Researcher: The target is a putative dihydroxyacetone kinase regulator from Eubacteriales: MSSSLITKNALAQSLKSLMMHHSLNKISVKMVTDACGVTRHTFYNHFHDVYELLDWIFENEVIDELDEHCRLSNWKEGLMIVLNYTQENRVICTNTCRSMGREHLELFLYKTFTRALTGVIEDISKDLTTVVEENIKKEVSEFYSYAITGEFLKWINNGMKESKEDVADRIARMLDGTILYMIKKITA

The starting minibinder is: GDDDDDDERKRKRIKFFLSTFASDIRLALRRLRKGKISKEEAKELIEEAAKFYANLIRNVENS

Here is the predicted structure of the unmutated complex.
Amino acid sequence: MSSSLITKNALAQSLKSLMMHHSLNKISVKMVTDACGVTRHTFYNHFHDVYELLDWIFENEVIDELDEHCRLSNWKEGLMIVLNYTQENRVICTNTCRSMGREHLELFLYKTFTRALTGVIEDISKDLTTVVEENIKKEVSEFYSYAITGEFLKWINNGMKESKEDVADRIARMLDGTILYMIKKITA
Amino acid sequence: GDDDDDDERKRKRIKFFLSTFASDIRLALRRLRKGKISKEEAKELIEEAAKFYANLIRNVENS
């Protein structure tokens, strides 16, 4: 287990280093393994391709920081964590968006925000006297997750010229109080 | 020169491996802070990472 994690992180740091100077579209498994001194066989023991490695990078580096911020009381802090990560990793994120990796980043963001909003919606639902149906919670979570994902991709594609604070404020304005209102309306 | 270029290439590779080892230490400490692993598991992770990169650095020096 720990040997596997060390190998995965070596591959991850190699890919990130290569992405500083190469389009993700042009990075091969050979380039990654050569950079960290392991074989292609070792790579394929862990990942099918560089895009699966990229998925692992996002999950490994973001989810550990986010998992404590998926509640009604702290989701804005969670949002800022993802914004901070994106800004700190601007070159990696921009490279990904301009490549075949875009769909991987999009799916990662969608899954991340859906998981976080599920926690928020559960907290809201516990405070209601009526039972909220699971399909309604799912639909509301997915609706807002698409919106937040779109905001992130737009911000990255536009060169992250808008401050992370302005992006966070815009998203918070659209979400704060509206999730509760939406659930009450649907379940009334 | 040729020898100077080769020496600089070796230094860059060693520098990369050391920075990646530092990344492993940060990863282990983050997981320990978050309660994902025990103190002993973090120690084992760091020791394995040190062994892994020591091997790679040795190979660079011997090439």
């Amino acid at each position: 287990m720990s040997s596997s994690l060390i190998t995965k992180n070596a591959l991850a740091q190699s890919l990130k280093s290569l992405m500083m100077h190469h389009s993700l579209n042009k990075i091969s498994v050979k380039m990654v393994t050569d950079a960290c001194g392991v074989t292609r066989h070792t790579f394929y023991n862990h990942f099918h391709d560089v895009y699966e490695l990229l998925d692992w990078i996002f999950e490994n580096e973001v989810i550990d920081e986010l998992d404590e911020h998926c509640r009604l009381s702290n989701w804005k802090e969670g949002l800022m964590i993802v914004l901070n990560y994106t800004q700190e990793n601007r070159v990696i994120c921009t490279n990904t968006c301009r490549s075949m990796g875009r769909e991987h980043l999009e799916l990662f963001l969608y899954k991340t925000f859906t998981r976080a909003l599920t926690g928020v919606i559960e907290d809201i639902s516990k405070d209601l006297t009526t039972v909220v149906e699971e399909n309604i919670k799912k639909e509301v979570s997915e609706f807002y997750s698409y919106a937040i994902t779109g905001e992130f991709l737009k911000w990255i594609n536009n060169g992250m010229k808008e401050s992370k604070e302005d992006v966070a404020d815009r998203i918070a304005r659209m979400l704060d109080g509206t999730i509760l209102y939406m659930i009450k309306k649907i379940t009334a | 020169g040729d020898d100077d270029d080769d020496d600089e290439r070796k230094r860059k590779r060693i520098k990369f491996f050391l920075s990646t080892f530092a990344s492993d230490i940060r990863l282990a400490l983050r997981r320990l802070r978050k309660g994902k692993i025990s103190k002993e598991e973090a120690k084992e992770l760091i020791e394995e990472a040190a062994k892994f990169y020591a091997n790679l650095i040795r190979n660079v020096e011997n090439s």

Modeller: All structures and outcomes here are computed, not measured, with each effect coming from a comparison of predicted interfaces.

Researcher: Assess whether the binder change p.Leu27Glu damages binding.

Modeller: It does; predicted binding suffers badly. Leu27, in the binder's first helix, rests against target Leu5 and Asn9, whereas glutamate only grazes target Asn60. Polar contacts from binder Ser23, Arg30 and Lys36 also disappear. Losing nonpolar cover over that patch probably hurts, and the starting design remains the parent.

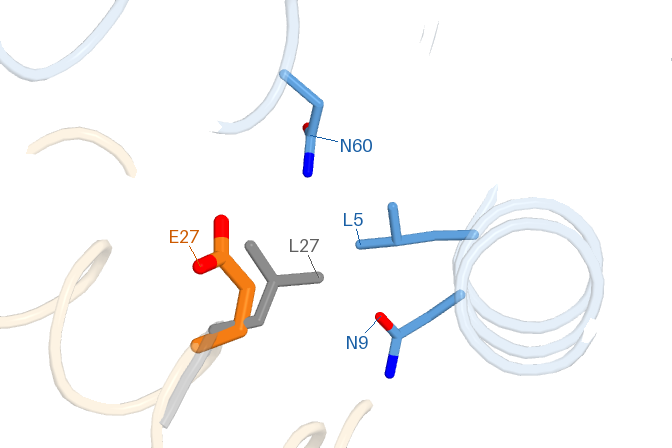
Binder p.Leu27Glu, with the old side chain gray, the new one orange, and target Leu5, Asn9 and Asn60 blue. Here and below, any dashes link polar atoms that lie close in one sampled model; the discussion ignores those that don't recur across predictions.

Researcher: How is the favourability of binding affected by p.Phe17Thr with p.Glu48Asp?

Modeller: It is predicted to go down. Threonine loses the contact that first-helix Phe17 makes with target Cys36. In the second helix, Asp48 keeps a hydrogen bond to target Ser2 but loses the one to Ser3's backbone. Either change could be responsible, and neither is kept.

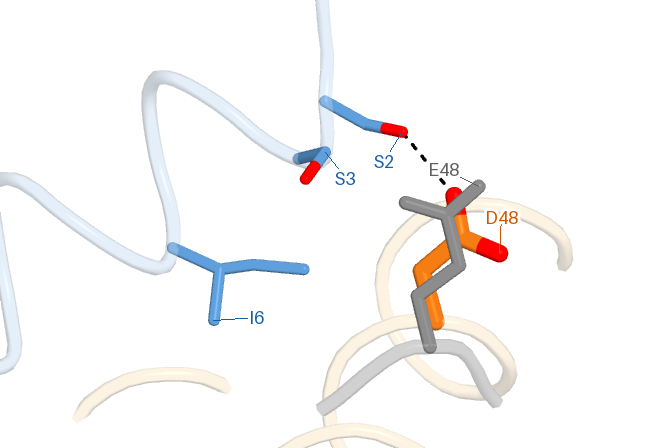
Binder p.Glu48Asp beside target Ser2, Ser3 and Ile6.

Researcher: Does p.Asp2Gly reduce affinity?

Modeller: No, expected affinity stays about the same. Neither residue makes steady target contact from this end of the first helix. The parent keeps Asp2.

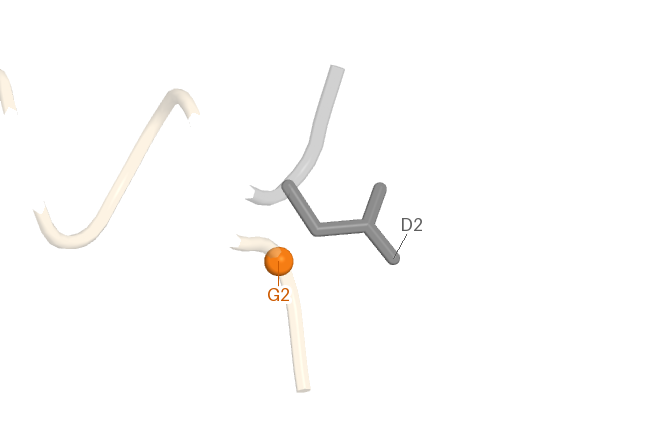
Binder p.Asp2Gly, with no target residue near enough to draw.

Researcher: Summarise the binding consequence of p.Leu27Phe.

Modeller: Greatly reduced binding is predicted, so Leu27 stays. The mutant cannot be placed reliably on the target, leaving its contacts unknown. The ring may be too bulky for leucine's place against target Leu5 and Asn9.

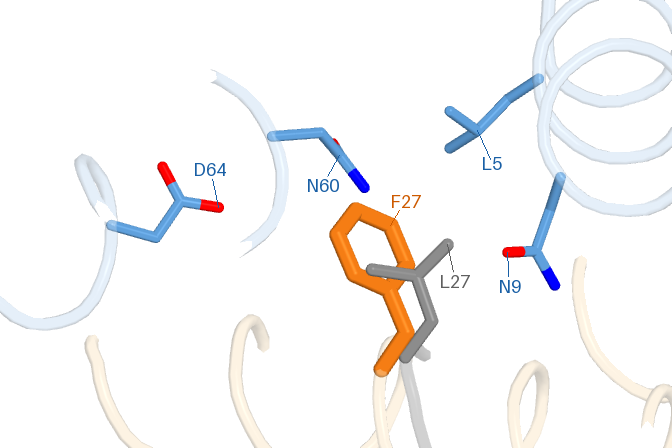
Binder p.Leu27Phe with target Leu5, Asn9, Asn60 and Asp64.

Researcher: Help me understand how p.Arg31Tyr affects recognition of the target.

Modeller: Modelled recognition improves, and this mutant becomes the parent. At this first-helix position, tyrosine preserves arginine's contact with target Leu5 and hydrogen bond to Asn60, but gives up the salt bridge to Asp64. Binder Leu45 gains contact with target Ser2, while binder Lys36 loses its bridge to target Asp67. A ring with a hydroxyl plausibly suits the mixed nonpolar and polar surface.

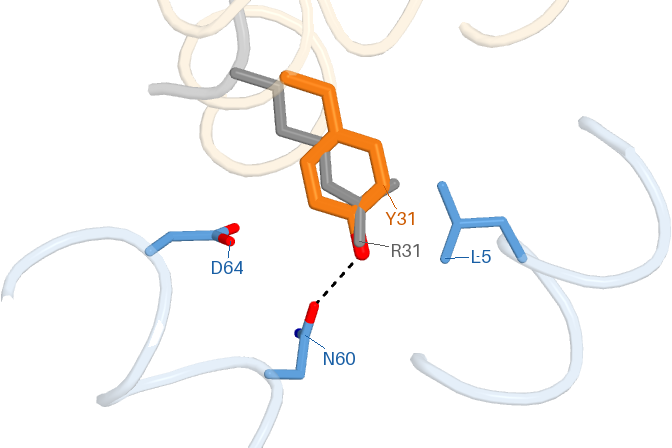
Binder p.Arg31Tyr beside target Leu5, Asn60 and Asp64.

Researcher: Would p.Leu27Glu make this new parent bind any differently?

Modeller: Yes, far more weakly in the prediction, so it is dropped. Glutamate now hydrogen-bonds to target Asn60, as does binder Arg30, but that apparently cannot replace leucine's packing against target Leu5 and Asn9. Binder Phe52 also loses contact with target Val38.

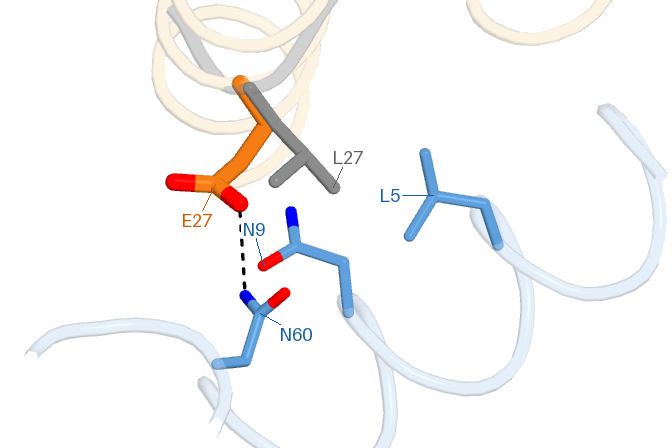
Binder p.Leu27Glu with target Leu5, Asn9 and Asn60.

Researcher: Assess whether p.Ile37Leu with p.Leu56Lys damages binding.

Modeller: It doesn't; predicted binding improves, and both changes join the parent. Binder loop position 37 loses contact with target Met1, and binder Phe52 with target Val38. In the second helix, Leu56 only brushes target Cys36 and Gly37, whereas lysine lies against Gly37 and hydrogen-bonds to its backbone. That bond may explain the gain, but neither change is tested alone.

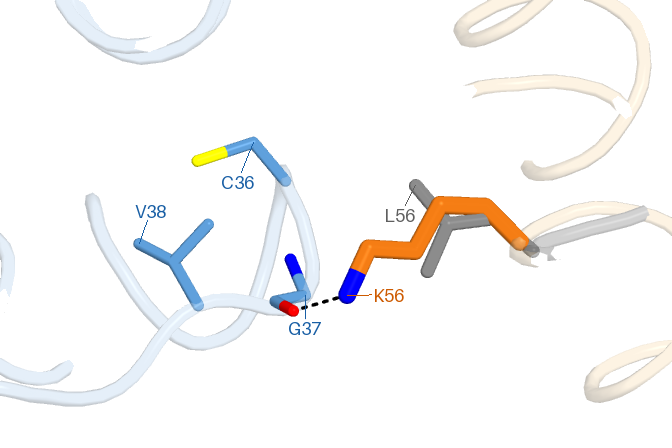
Binder p.Leu56Lys beside target Cys36, Gly37 and Val38.

Researcher: What does p.Ser23Asn do to the favourability of binding?

Modeller: Computed favourability goes down, so Ser23 stays. Both residues reach from the first helix to hydrogen-bond with target Asn9 and Gln13 and rest against Gln13. The contacts don't explain the loss.

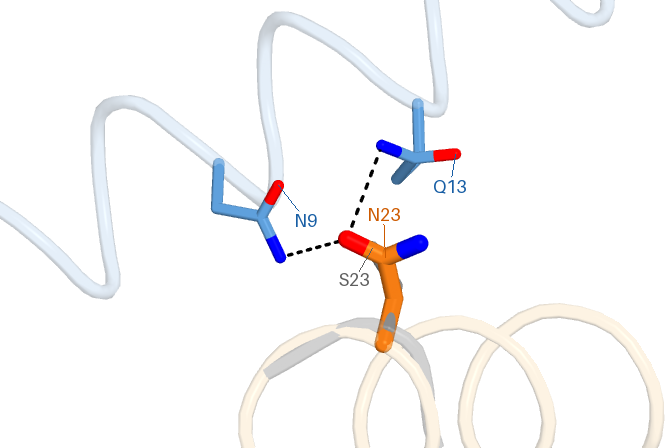
Binder p.Ser23Asn with target Asn9 and Gln13.

Researcher: Does p.Leu27Tyr reduce affinity?

Modeller: Yes, predicted affinity falls sharply, and the parent stands. Tyrosine still meets target Asn9 and adds a hydrogen bond to Asn60, but loses Leu5. As with glutamate, a polar bond seems poor compensation for that hydrophobic contact in this parent.

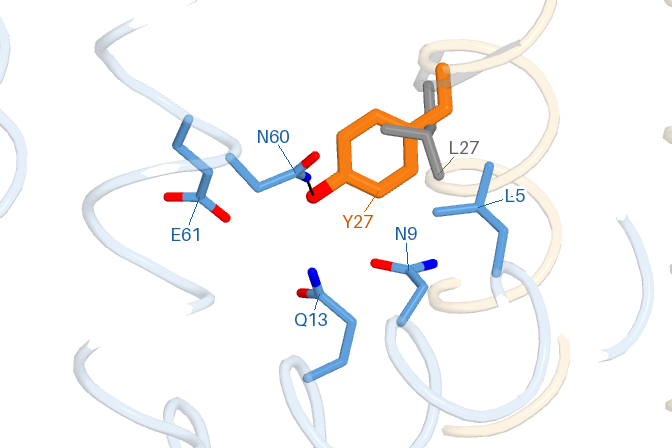
Binder p.Leu27Tyr among target Leu5, Asn9, Gln13, Asn60 and Glu61.

Researcher: Summarise the consequence of p.Arg30Tyr with p.Glu48Ser.

Modeller: Much weaker predicted binding, so neither is kept. In the parent, first-helix Arg30 hydrogen-bonds to target Asn60's backbone and pairs with Asp64, while binder Glu48 bonds to target Ser2. The mutant has no trustworthy bound arrangement. Removing a positive charge beside an acidic patch may matter, but the two effects cannot be separated.

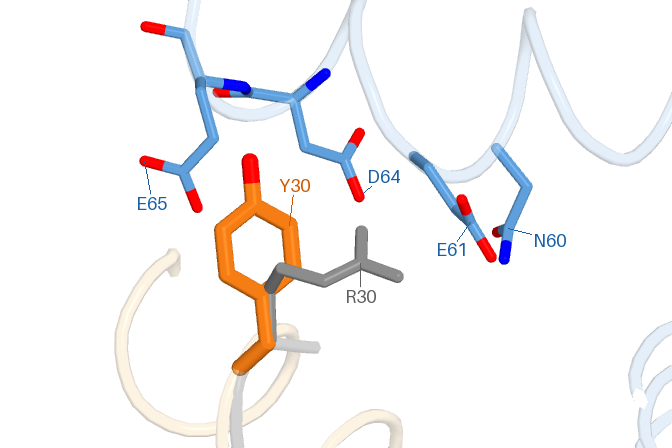
Binder p.Arg30Tyr, overlaid on the parent's bound position, with target Asn60, Glu61, Asp64 and Glu65.

Researcher: How should I understand the effect of p.Phe16Ser on recognition?

Modeller: Recognition is predicted to suffer, so Phe16 stays. Its ring, on the first helix, covers target Gln13, Ser14 and Cys36; serine makes no lasting contact, probably being too small. Binder Phe17 also loses target Cys36, although binder Arg30 gains packing against target Asp64.

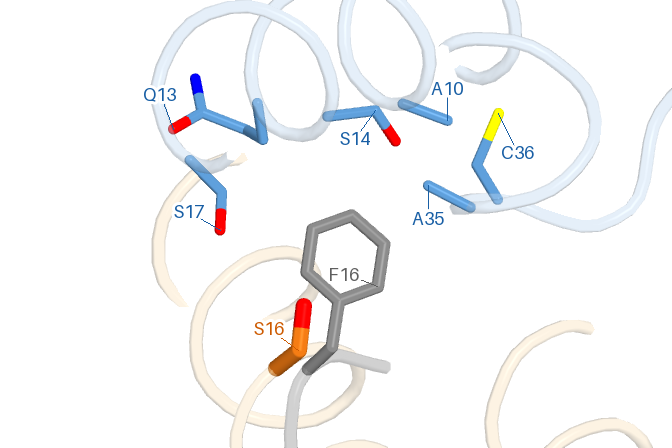
Binder p.Phe16Ser with target residues including Gln13, Ser14 and Cys36.

Researcher: Would a p.Asp24Met mutant bind differently from the parent?

Modeller: Yes, it is expected to bind more strongly, and it becomes the parent. First-helix Asp24 hydrogen-bonds to target Asn9, whereas methionine settles against Leu5, Ile6 and Asn9. Its flexible, nonpolar chain appears to suit that patch enough to outweigh losing both that bond and binder Ser23's bond to target Gln13.

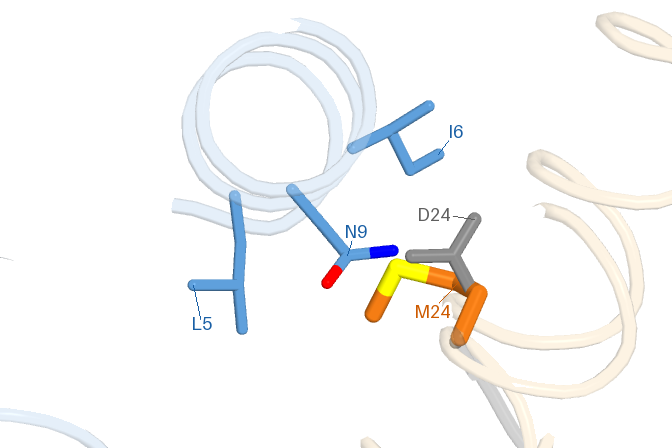
Binder p.Asp24Met beside target Leu5, Ile6 and Asn9.

Researcher: Assess whether p.Asn59Arg damages binding.

Modeller: It doesn't; modelled binding is stable. Neither side chain engages the target consistently from this second-helix position, and the parent keeps Asn59.

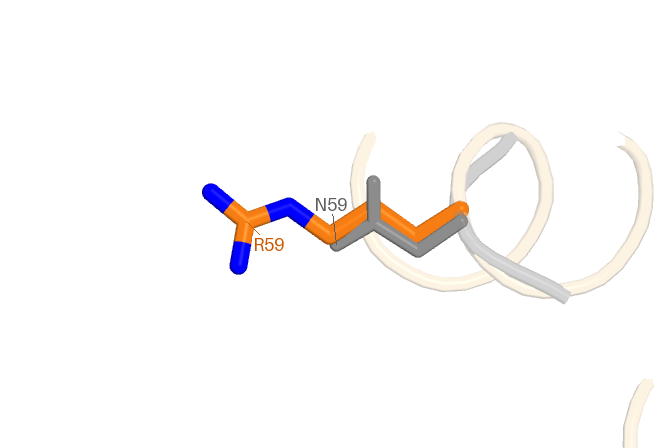
Binder p.Asn59Arg, with no target residue close enough to show.

Researcher: How does p.Lys36Arg affect the favourability of binding?

Modeller: It is essentially unaffected in the prediction. Lys36, in the binder's loop, now forms a salt bridge with target Asp64. Arginine preserves it and adds packing there, suggesting either positive residue serves. Lys36 stays.

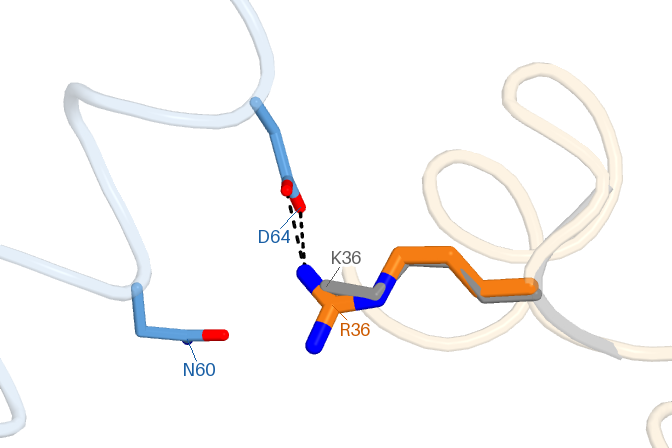
Binder p.Lys36Arg with target Asn60 and Asp64.

Researcher: Does p.Leu27Glu reduce the current parent's affinity?

Modeller: No, predicted affinity is about unchanged, though Leu27 is retained. Glutamate again trades contact with target Leu5 and Asn9 for a hydrogen bond to Asn60, and binder Ser23 regains its bond to target Gln13. Perhaps binder Met24 now covers the patch leucine vacates, and replacing Asp24 has removed a nearby repelling charge. That is an inference, since binder positions 37 and 56 also differ from the earlier glutamate mutants.

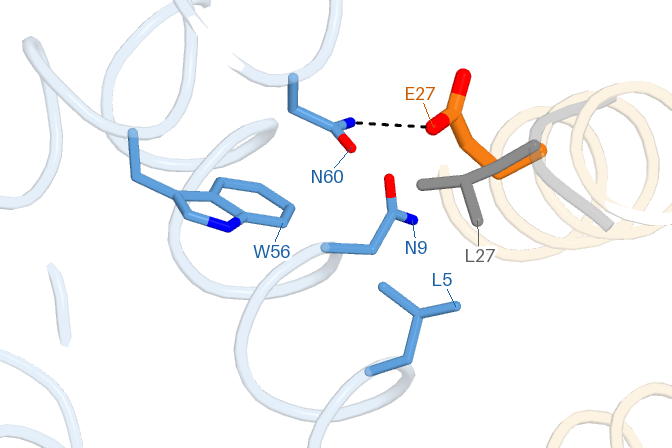
Binder p.Leu27Glu among target Leu5, Asn9, Trp56 and Asn60.

Researcher: Summarise what p.Ser23Ala means for binding.

Modeller: Essentially unaltered predicted binding, and Ser23 stays. Alanine still touches target Gln13 but loses the hydrogen bond to Asn9. The backbone of binder Thr20 bonds to that asparagine instead, possibly compensating, while binder Leu27 loses contact with it.

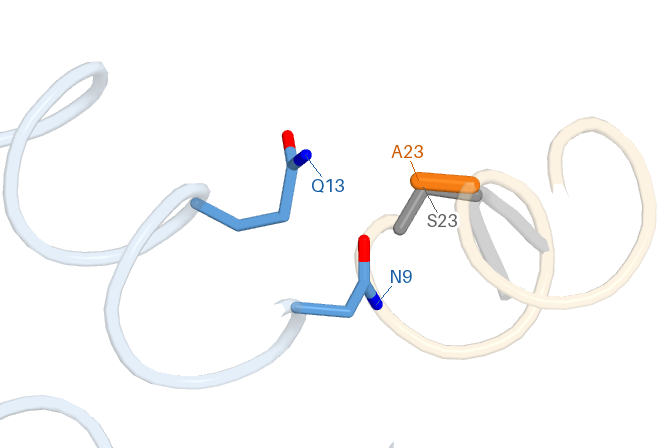
Binder p.Ser23Ala beside target Asn9 and Gln13.

Researcher: Help me understand recognition after p.Phe17Ser with p.Lys36Leu.

Modeller: Modelled recognition suffers greatly, and both are discarded. Ser17 loses phenylalanine's contact with target Cys36, and Leu36 cannot form lysine's salt bridge to target Asp64. Binder Arg33 also loses its bridge to target Glu65, and binder Lys56 shifts its hydrogen bond from the backbone of target Gly37 to that of Cys36. Lost packing, lost charge or both could be responsible.

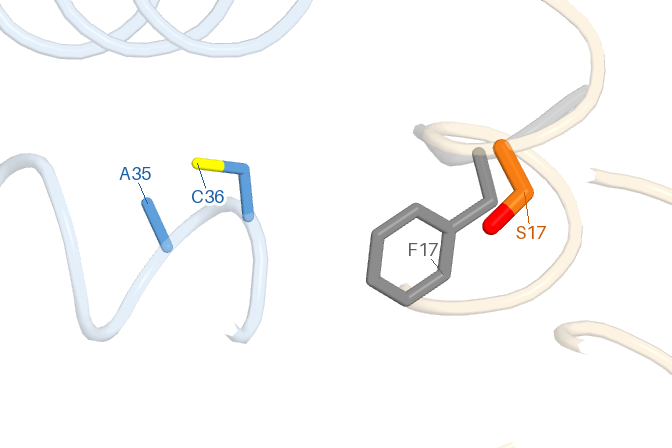
Binder p.Phe17Ser with target Ala35 and Cys36.

Researcher: Would p.Glu48Asp alone alter binding relative to the parent?

Modeller: No, essentially no difference is predicted, and Glu48 stays. Here it only skims target Ser2, Ser3 and Ile6, and aspartate skims Ser2 and Ile6. This hints that p.Phe17Thr drives the earlier paired loss, although Glu48 makes hydrogen bonds in that older parent.

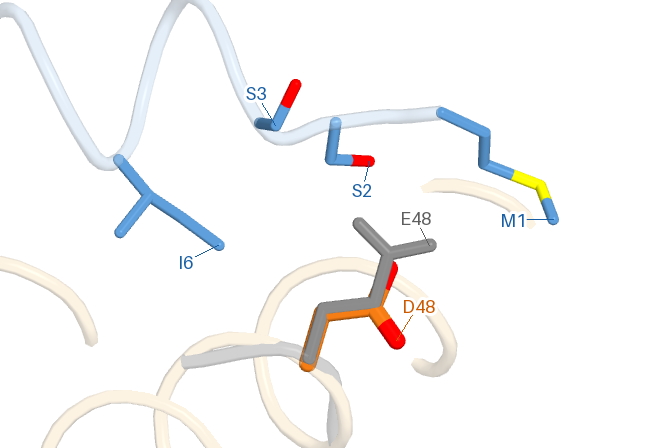
Binder p.Glu48Asp beside target Met1, Ser2, Ser3 and Ile6.

Researcher: Which design comes out best overall?

Modeller: The one carrying p.Asp24Met, p.Arg31Tyr, p.Ile37Leu and p.Leu56Lys. It has a confidently modelled interface and is predicted to bind far better than the start: GDDDDDDERKRKRIKFFLSTFASMIRLALRYLRKGKLSKEEAKELIEEAAKFYANKIRNVENS

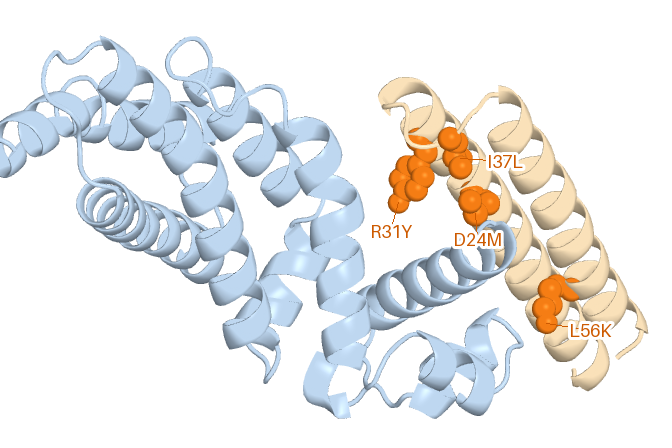
The final complex, with the target pale blue, the binder pale orange, and side chains differing from the start as orange spheres.

Researcher: What does this target want from a binder?

Modeller: The predictions favour nonpolar cover around target Leu5, Ile6 and Asn9, supplied by binder Met24 and Leu27, with Leu45, Ala49 and Phe52 alongside. Binder Tyr31 adds a ring against target Leu5 and a hydrogen bond to Asn60. Around target Gln13 and Cys36, they favour a large hydrophobic residue like phenylalanine at binder position 16 and probably 17, with small serine or alanine at 23.

Positive binder residues at 30, 33, 34 and 36 complement target Asp64, Glu65 and Glu68, and binder Lys56 donates a hydrogen bond to target Gly37's backbone, though their individual contributions are not isolated.

In the binder, the predictions argue against aromatic rings at 27, asparagine at 23 and serine at 16, and less certainly against small polar residues at 17 or losing the charge at 30 or 36. Glutamate at 27 is tolerated only in the parent containing Met24, so keep leucine there unless a neighbour covers the same patch.